Changes to a minibinder against a bacterial carboxypeptidase regulatory-like domain-containing protein

The target is a carboxypeptidase regulatory-like domain-containing protein from bacteria, possibly just one domain of it.

Target sequence: MRNARRLCNLAAVIALFAVGTKAQDKKREAQLRTVRGVVTDKSDNALSGSVVFLKNMRTNSVRSSYTDDTGNYRFSGLDPNADYELHAEKDNAKSATRTVSSFDSRKDRNSATLPFP

Starting minibinder: SPKEVESFLFFDKDGKTFYIGTDPRTLKPAVKKGGKFTAIKDLSLEEFETIMEEAVETVIKHPESYDGEKVSKILEEALNDYLEHNPEALFSN

Backbone model:
Amino acid sequence: MRNARRLCNLAAVIALFAVGTKAQDKKREAQLRTVRGVVTDKSDNALSGSVVFLKNMRTNSVRSSYTDDTGNYRFSGLDPNADYELHAEKDNAKSATRTVSSFDSRKDRNSATLPFP
Amino acid sequence: SPKEVESFLFFDKDGKTFYIGTDPRTLKPAVKKGGKFTAIKDLSLEEFETIMEEAVETVIKHPESYDGEKVSKILEEALNDYLEHNPEALFSN
Repeated sequence: MRNARRLCNLAAVIALFAVGTKAQDKKREAQLRTVRGVVTDKSDNALSGSVVFLKNMRTNSVRSSYTDDTGNYRFSGLDPNADYELHAEKDNAKSATRTVSSFDSRKDRNSATLPFP
Repeated sequence: SPKEVESFLFFDKDGKTFYIGTDPRTLKPAVKKGGKFTAIKDLSLEEFETIMEEAVETVIKHPESYDGEKVSKILEEALNDYLEHNPEALFSN
């Protein structure tokens, strides 16, 4: 009984998030950013098979993707006015974390290397 | 070509972070907490209700930090996936 009520309450509140005033967010995507780079092992060789996590520091959205077979990653459609953090994970290891700021977007600095120790 | 997926970051009652969204390896709904992915369908009912309530509370407390349509879709997908694989949850005490 109590748990079924909790599930019903969750469904109702989650649905209400979608009816908020978010229609104008689409207008701010006119000049979207791309961030790219390579994941490397401790010998600075490209390392495939990692998952890259890209966190938008303003919205808490996290995009993630595997690297390609050459160890490269790419995220497009990014907000140029947001700051981002990136890191890679493979097995139980984590790469260095890099920050890509909105200042870097204005300076056309849209790449980061993600080295594993 | 690599497949891109999305999740959202939330805070638990202790202020620690976790993600709810799609696991990029399995392409299934998951929670990532403490560096570990757990599929949504494999959570206990108490664990599932707790993480979903913590996520909802985070959004309520910080509405300016979330795209309501996107976060609603991610959380609805998690809820629907849980109920699909755990239909007995609707009848639990």

All structures and effects on binding described here are computed predictions, and none has been tested by experiment.

What happens when the binder takes the loop change R25I? It is predicted to be tolerated. Arginine rests against the target's Y66, and isoleucine keeps that contact while also reaching the target's V51. Elsewhere, binder L9 stops packing against target N60. With no net gain, the starting sequence remains the working design.

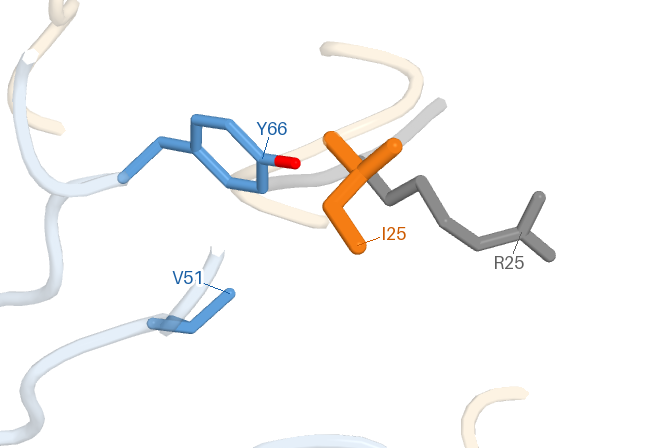
R25I is shown beside target V51 and Y66, with the old side chain in gray, the new one in orange and the target's residues in blue. The close-ups each come from a single predicted structure, whose polar contacts are dashed; a bond that most other predictions lack is treated as absent in the text.

Does S65H, in another binder loop, make a difference? The predicted effect is neutral, and the change is not kept. Serine and histidine both only graze the target's R58, T59 and N60, so the larger side chain finds no firmer hold.

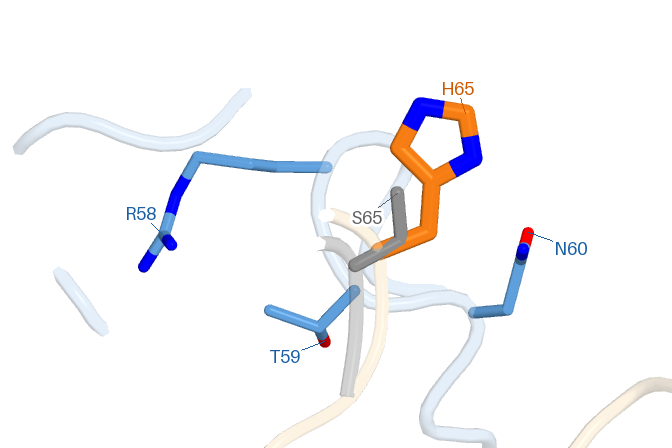
Binder change S65H near target R58, T59 and N60.

How does a design with both E49D and I60M, in the binder's first helix, fare? It is level with the working design by the score, and neither change is adopted. Binder E49 lies against the target's N3 and R6 and forms a salt bridge with the arginine, whereas the shorter aspartate merely brushes target L7. Methionine meets target F17 as isoleucine does. Binder E46 also loses its bridge to R6, which suggests that these charge pairs are dispensable or are offset by new contacts, such as binder F8 against target N60.

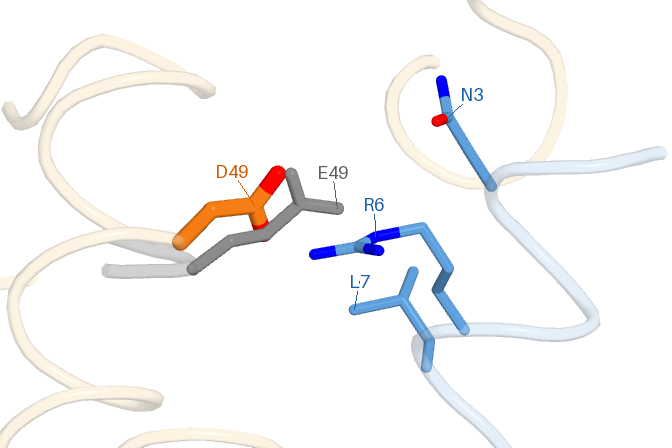
Binder change E49D with target N3, R6 and L7.

What does T17E do in the binder's second strand? It is predicted to be advantageous. Threonine has no lasting contact with the target, while the longer, negatively charged glutamate forms a salt bridge with target K55. That pairing probably explains the gain, which comes despite a lost hydrogen bond from binder S7 to the backbone of target V62. T17E joins the working design.

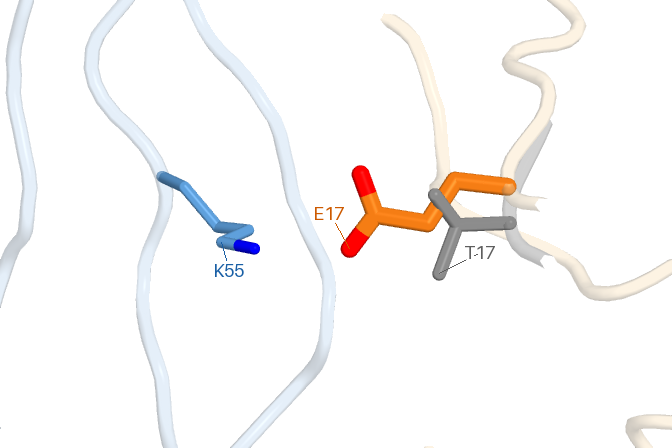
Binder change T17E beside target K55.

What if K32Q in the binder's third strand is combined with E88M in its third helix? The predicted effect is strongly negative, and both are discarded. Binder K32 lays its side chain against target F53 and pairs its charge with target E89, but neutral glutamine hardly reaches either. Binder Y19 loses its contact with F53 too. Position 88 has no steady target contact in either form, so K32Q is the likelier cause, although this design does not separate the two.

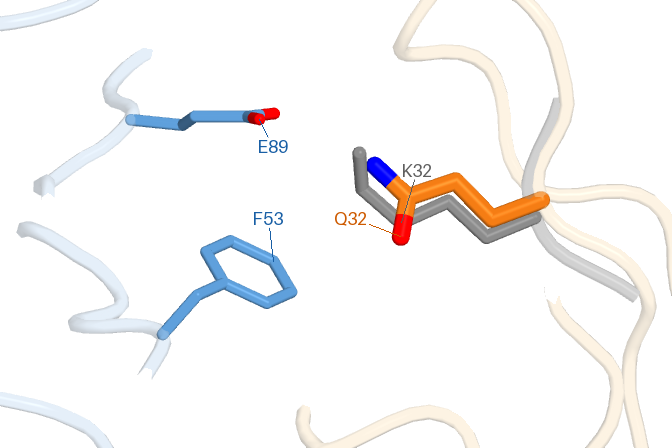
Binder change K32Q with target F53 and E89.

How does the binder's first strand respond to V5E? The change is predicted to be severely damaging, so valine stays. Backbone pairing with target S64 survives, but binder P2, F8 and Y19 lose their contacts with target Y66, N60 and F53, respectively. Compact, beta-branched valine is well suited to a strand, and a longer, charged side chain may disturb how this one sits against the target.

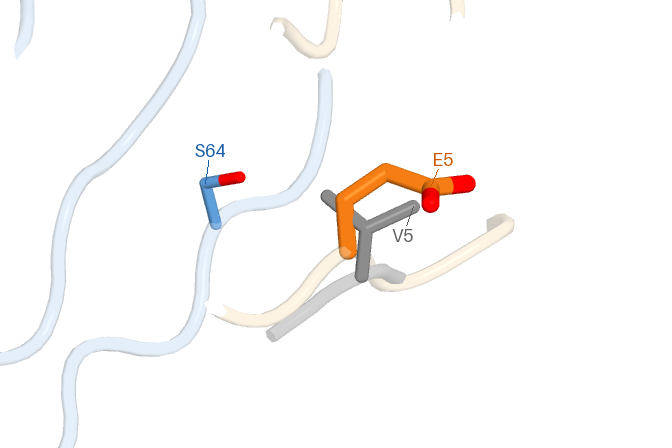
Binder change V5E next to target S64.

Does S92Q, near the binder's C-terminus, matter? It is predicted to be tolerated. Serine sits at the edge of contact with target N3, while glutamine leans on target M1. A contact between two chain ends may be too mobile to add much, and the working design is unchanged.

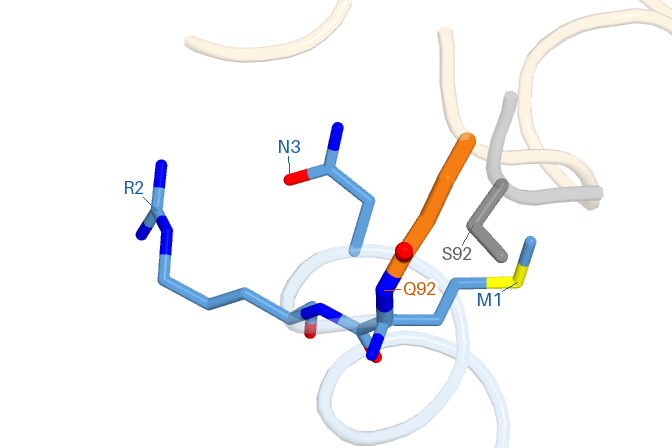
Binder change S92Q with target M1, R2 and N3.

What comes of K3P, just ahead of the binder's first strand? This design is superior by the score and becomes the working design. Lysine and proline make the same backbone hydrogen bond to target S65, so the contacts do not explain the gain. One possibility is that proline's ring holds the backbone in a shape ready for strand pairing.

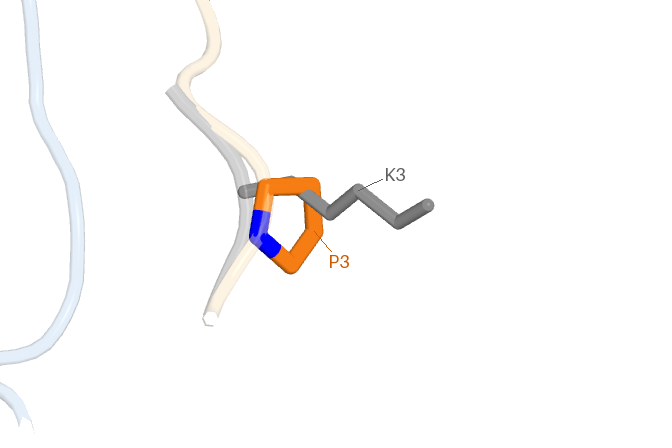
Binder change K3P, with no target residue near enough to be drawn.

What is the effect of E49H in the binder's first helix? The predicted effect is neutral, and glutamate is retained. Histidine gives up the salt bridge to target R6 but still lies against that residue and adds a contact with target L7. As with the earlier aspartate, this particular bridge appears optional.

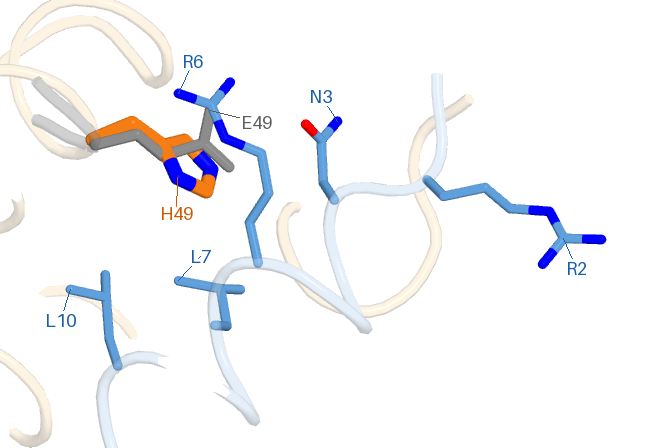
Binder change E49H among target R2, N3, R6, L7 and L10.

How do E6Y in the binder's first strand and S72K in its second helix work together? The pair is predicted to be tolerated, but is not carried forward. Position 6 trades a hydrogen bond to target S61 for packing against target R63. Binder S72 hydrogen-bonds to the backbone of target I14 and nestles among I14, F17 and A18, whereas lysine touches the target's I14 and A15 without that bond. These exchanges may each be minor, or they may cancel.

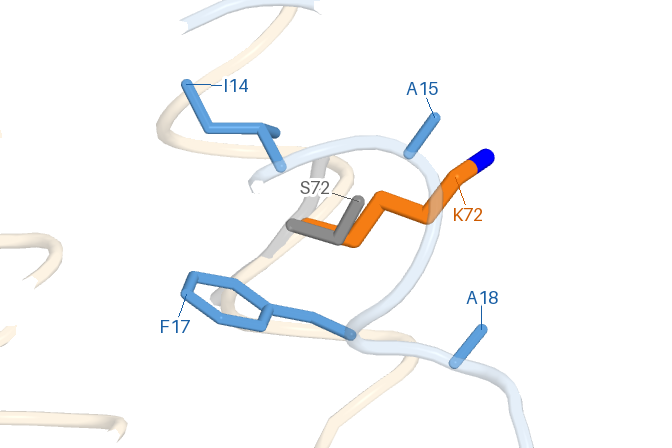
Binder change S72K with target I14, A15, F17 and A18.

What about V5L in the binder's first strand? The design is far inferior by the score and is set aside. The backbone bond to target S64 again persists, but binder E4 stops packing against target R63, binder Y66 loses its hydrogen bond to target N60, and binder S72 parts from target F17. Since leucine and glutamate both fare badly, hydrophobicity alone seems insufficient, and valine's small, beta-branched shape is probably what counts.

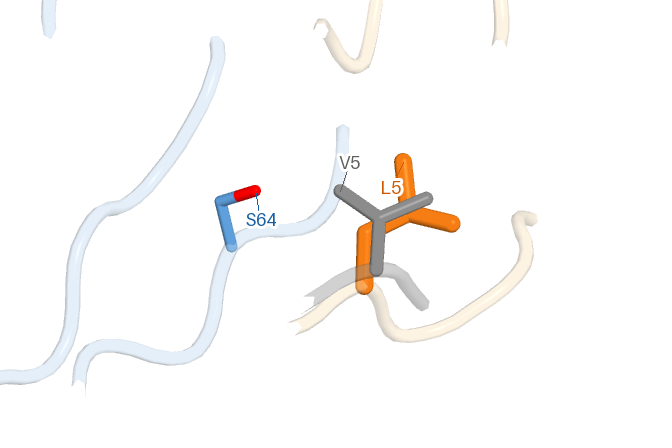
Binder change V5L next to target S64.

Does V56I in the binder's first helix alter the picture? The predicted effect is negligible, so valine remains. Both side chains sit against the hydrophobic helix face formed by the target's L10, V13, I14 and F17. Binder E53 loses its contact with L10, but the patch seems to accept the extra carbon without rewarding it.

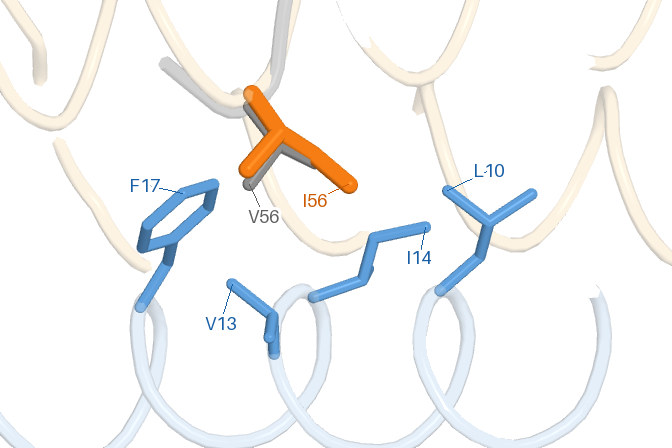
Binder change V56I facing target L10, V13, I14 and F17.

What follows from E69F in the binder's second helix? The design is comparable by the score and is not taken up. Glutamate rests on target A18, while phenylalanine only skims the target's F17, A18 and T21. An aromatic ring generally needs to be buried to help, and this one apparently finds no snug site.

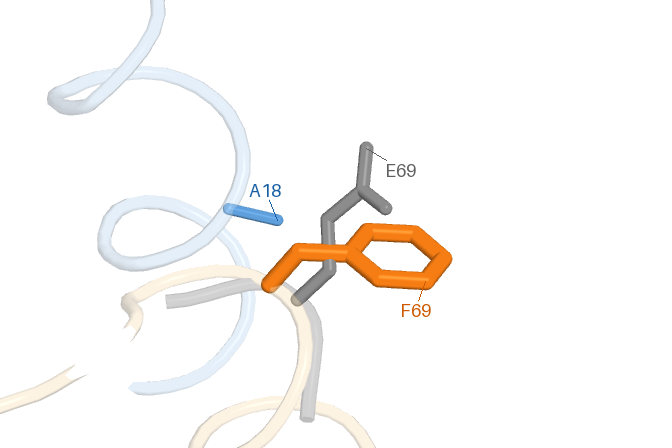
Binder change E69F near target A18.

How does the binder loop change Y66I turn out? It is predicted to be damaging, and tyrosine is kept. Tyrosine both packs against and hydrogen-bonds to target N60, whereas isoleucine makes only a glancing contact with target T59. Binder E6 also loses its hydrogen bond to target S61, and binder K32 its packing against target F53. The long aromatic side chain may help seat the binder along the target's strands.

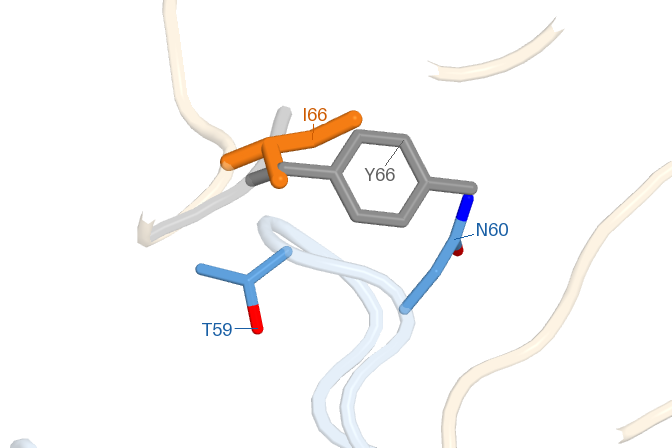
Binder change Y66I with target T59 and N60.

What does K32Y do in the binder's third strand? The predicted effect is negative, so lysine stays. Tyrosine touches the target's V51, F53 and E89, but replaces the salt bridge to E89 with a hydrogen bond, and contacts shift at binder E4, E6 and P24. Taken with the design containing K32Q, this suggests that positive charge matters more here than broader packing.

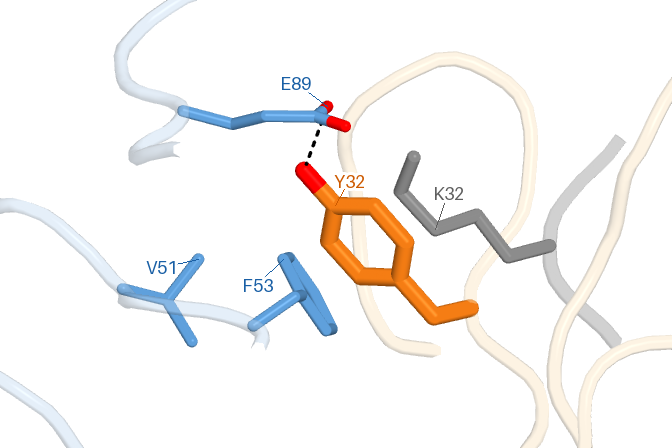
Binder change K32Y with target V51, F53 and E89.

What happens when L9A in the binder's first strand accompanies the loop change R25K? The predicted effect is positive, and both enter the working design. Alanine keeps the backbone pairing with target N60 while giving up leucine's contact with target K55. Lysine lies against target Y66 just as arginine does. Target N60 gains a hydrogen bond from the backbone of binder S65 and loses one from binder Y66. A smaller residue at position 9 may let this region settle, but neither change is tried alone, so neither can claim the gain.

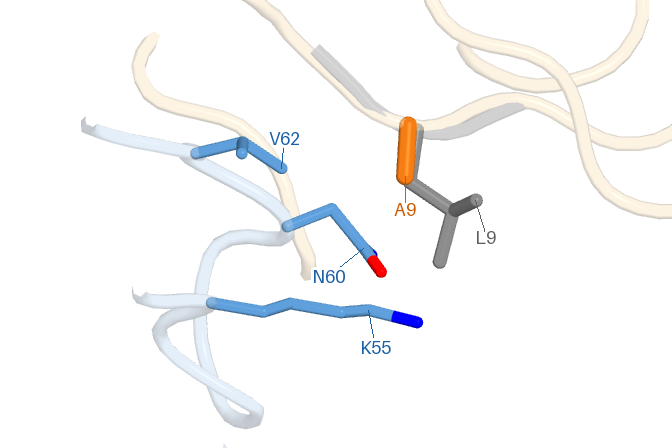
Binder change L9A with target K55, N60 and V62.

How does G68F in the binder's second helix compare? It is predicted to be tolerated, and the working design keeps glycine. Glycine scarcely meets the target's F17 and A18, while phenylalanine reaches the target's F17, G20 and Q24 and makes a backbone hydrogen bond to Q24. However, binder V56 and V71 lose contact with target I14 and F17, respectively, and binder S72 loses its hydrogen bond to I14. The new contacts seem to come at the expense of existing ones.

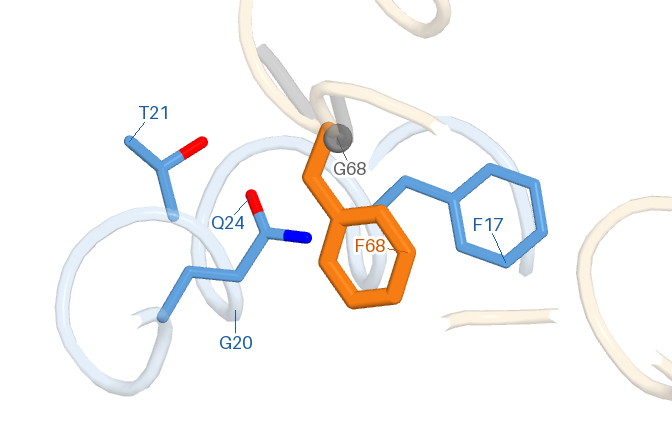
Binder change G68F with target F17, G20, T21 and Q24.

Does S92L in the binder's tail have an effect? The design is about equal by the score, and serine is retained. In the working design serine now hydrogen-bonds to target N3, and leucine exchanges this for a backbone pairing with target M1. As with glutamine, rearranging the tail appears to matter little.

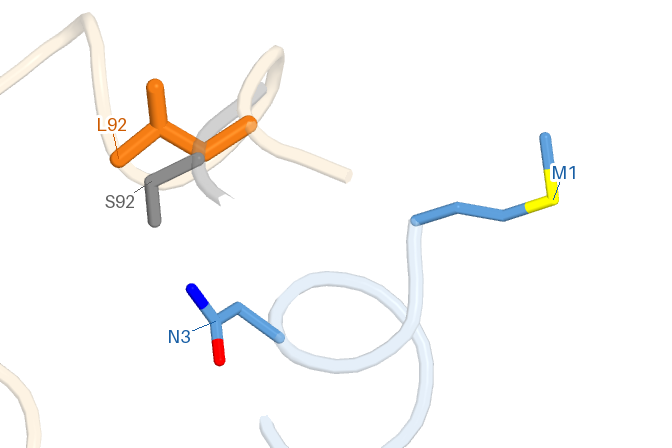
Binder change S92L with target M1 and N3.

What results from F8V in the binder's first strand together with E76M in its second helix? The predicted effect is neutral, and neither is adopted. Phenylalanine covers the target's N60 and S61, while valine only brushes N60. Methionine touches target I14 as glutamate does. Binder E6, V56 and L75 lose some contact and binder E69 reaches target K22, with no evident net cost.

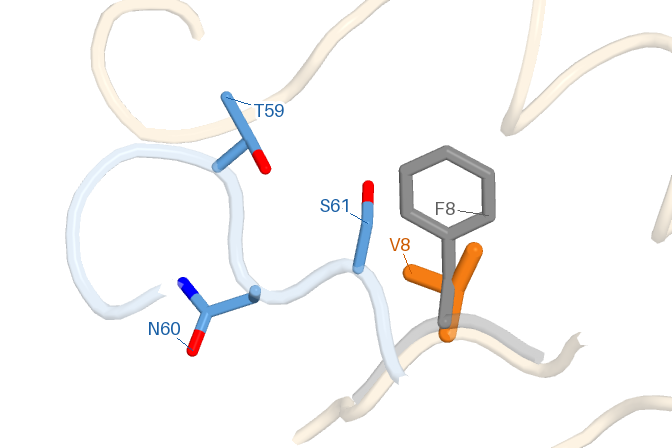
Binder change F8V with target T59, N60 and S61.

Which design is best overall? It is the one carrying K3P, L9A, T17E and R25K. It is far superior to the start by the score, and its interface is predicted with confidence.

Final sequence: SPPEVESFAFFDKDGKEFYIGTDPKTLKPAVKKGGKFTAIKDLSLEEFETIMEEAVETVIKHPESYDGEKVSKILEEALNDYLEHNPEALFSN

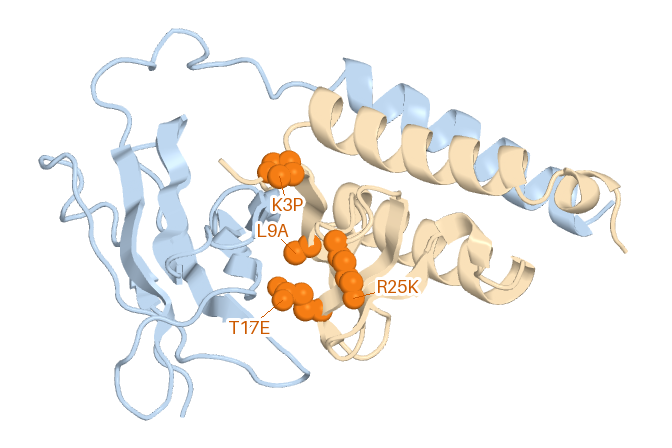
The whole final complex, with the target in pale blue, the binder in pale orange and the side chains that differ from the start as orange spheres.

What does this target want from a binder? The predictions favor a strand that pairs backbone to backbone with the target, joining binder positions 5, 7 and 9 to target S64, V62 and N60. They favor valine at position 5, proline at 3, and alanine at 9 in combination with lysine at 25. Around that strand they favor complementary charges, with binder E17 facing target K55 and binder K32 facing target E89. Binder Y19, K32 and F37 gather around target F53, and tyrosine is preferred at binder position 66, beside target N60.

On the target's helix, the modelled interface covers L7, L10, V13, I14 and F17 with hydrophobic binder residues, including F48, M52, V56, V59, I60, V71 and L75. Added bulk on this side brings no predicted benefit in the designs tried, and binder positions 49 and 92 accept varied side chains. The predictions argue chiefly against putting a longer side chain at binder position 5, removing the positive charge at 32, or exchanging the tyrosine at 66 for a shorter aliphatic residue.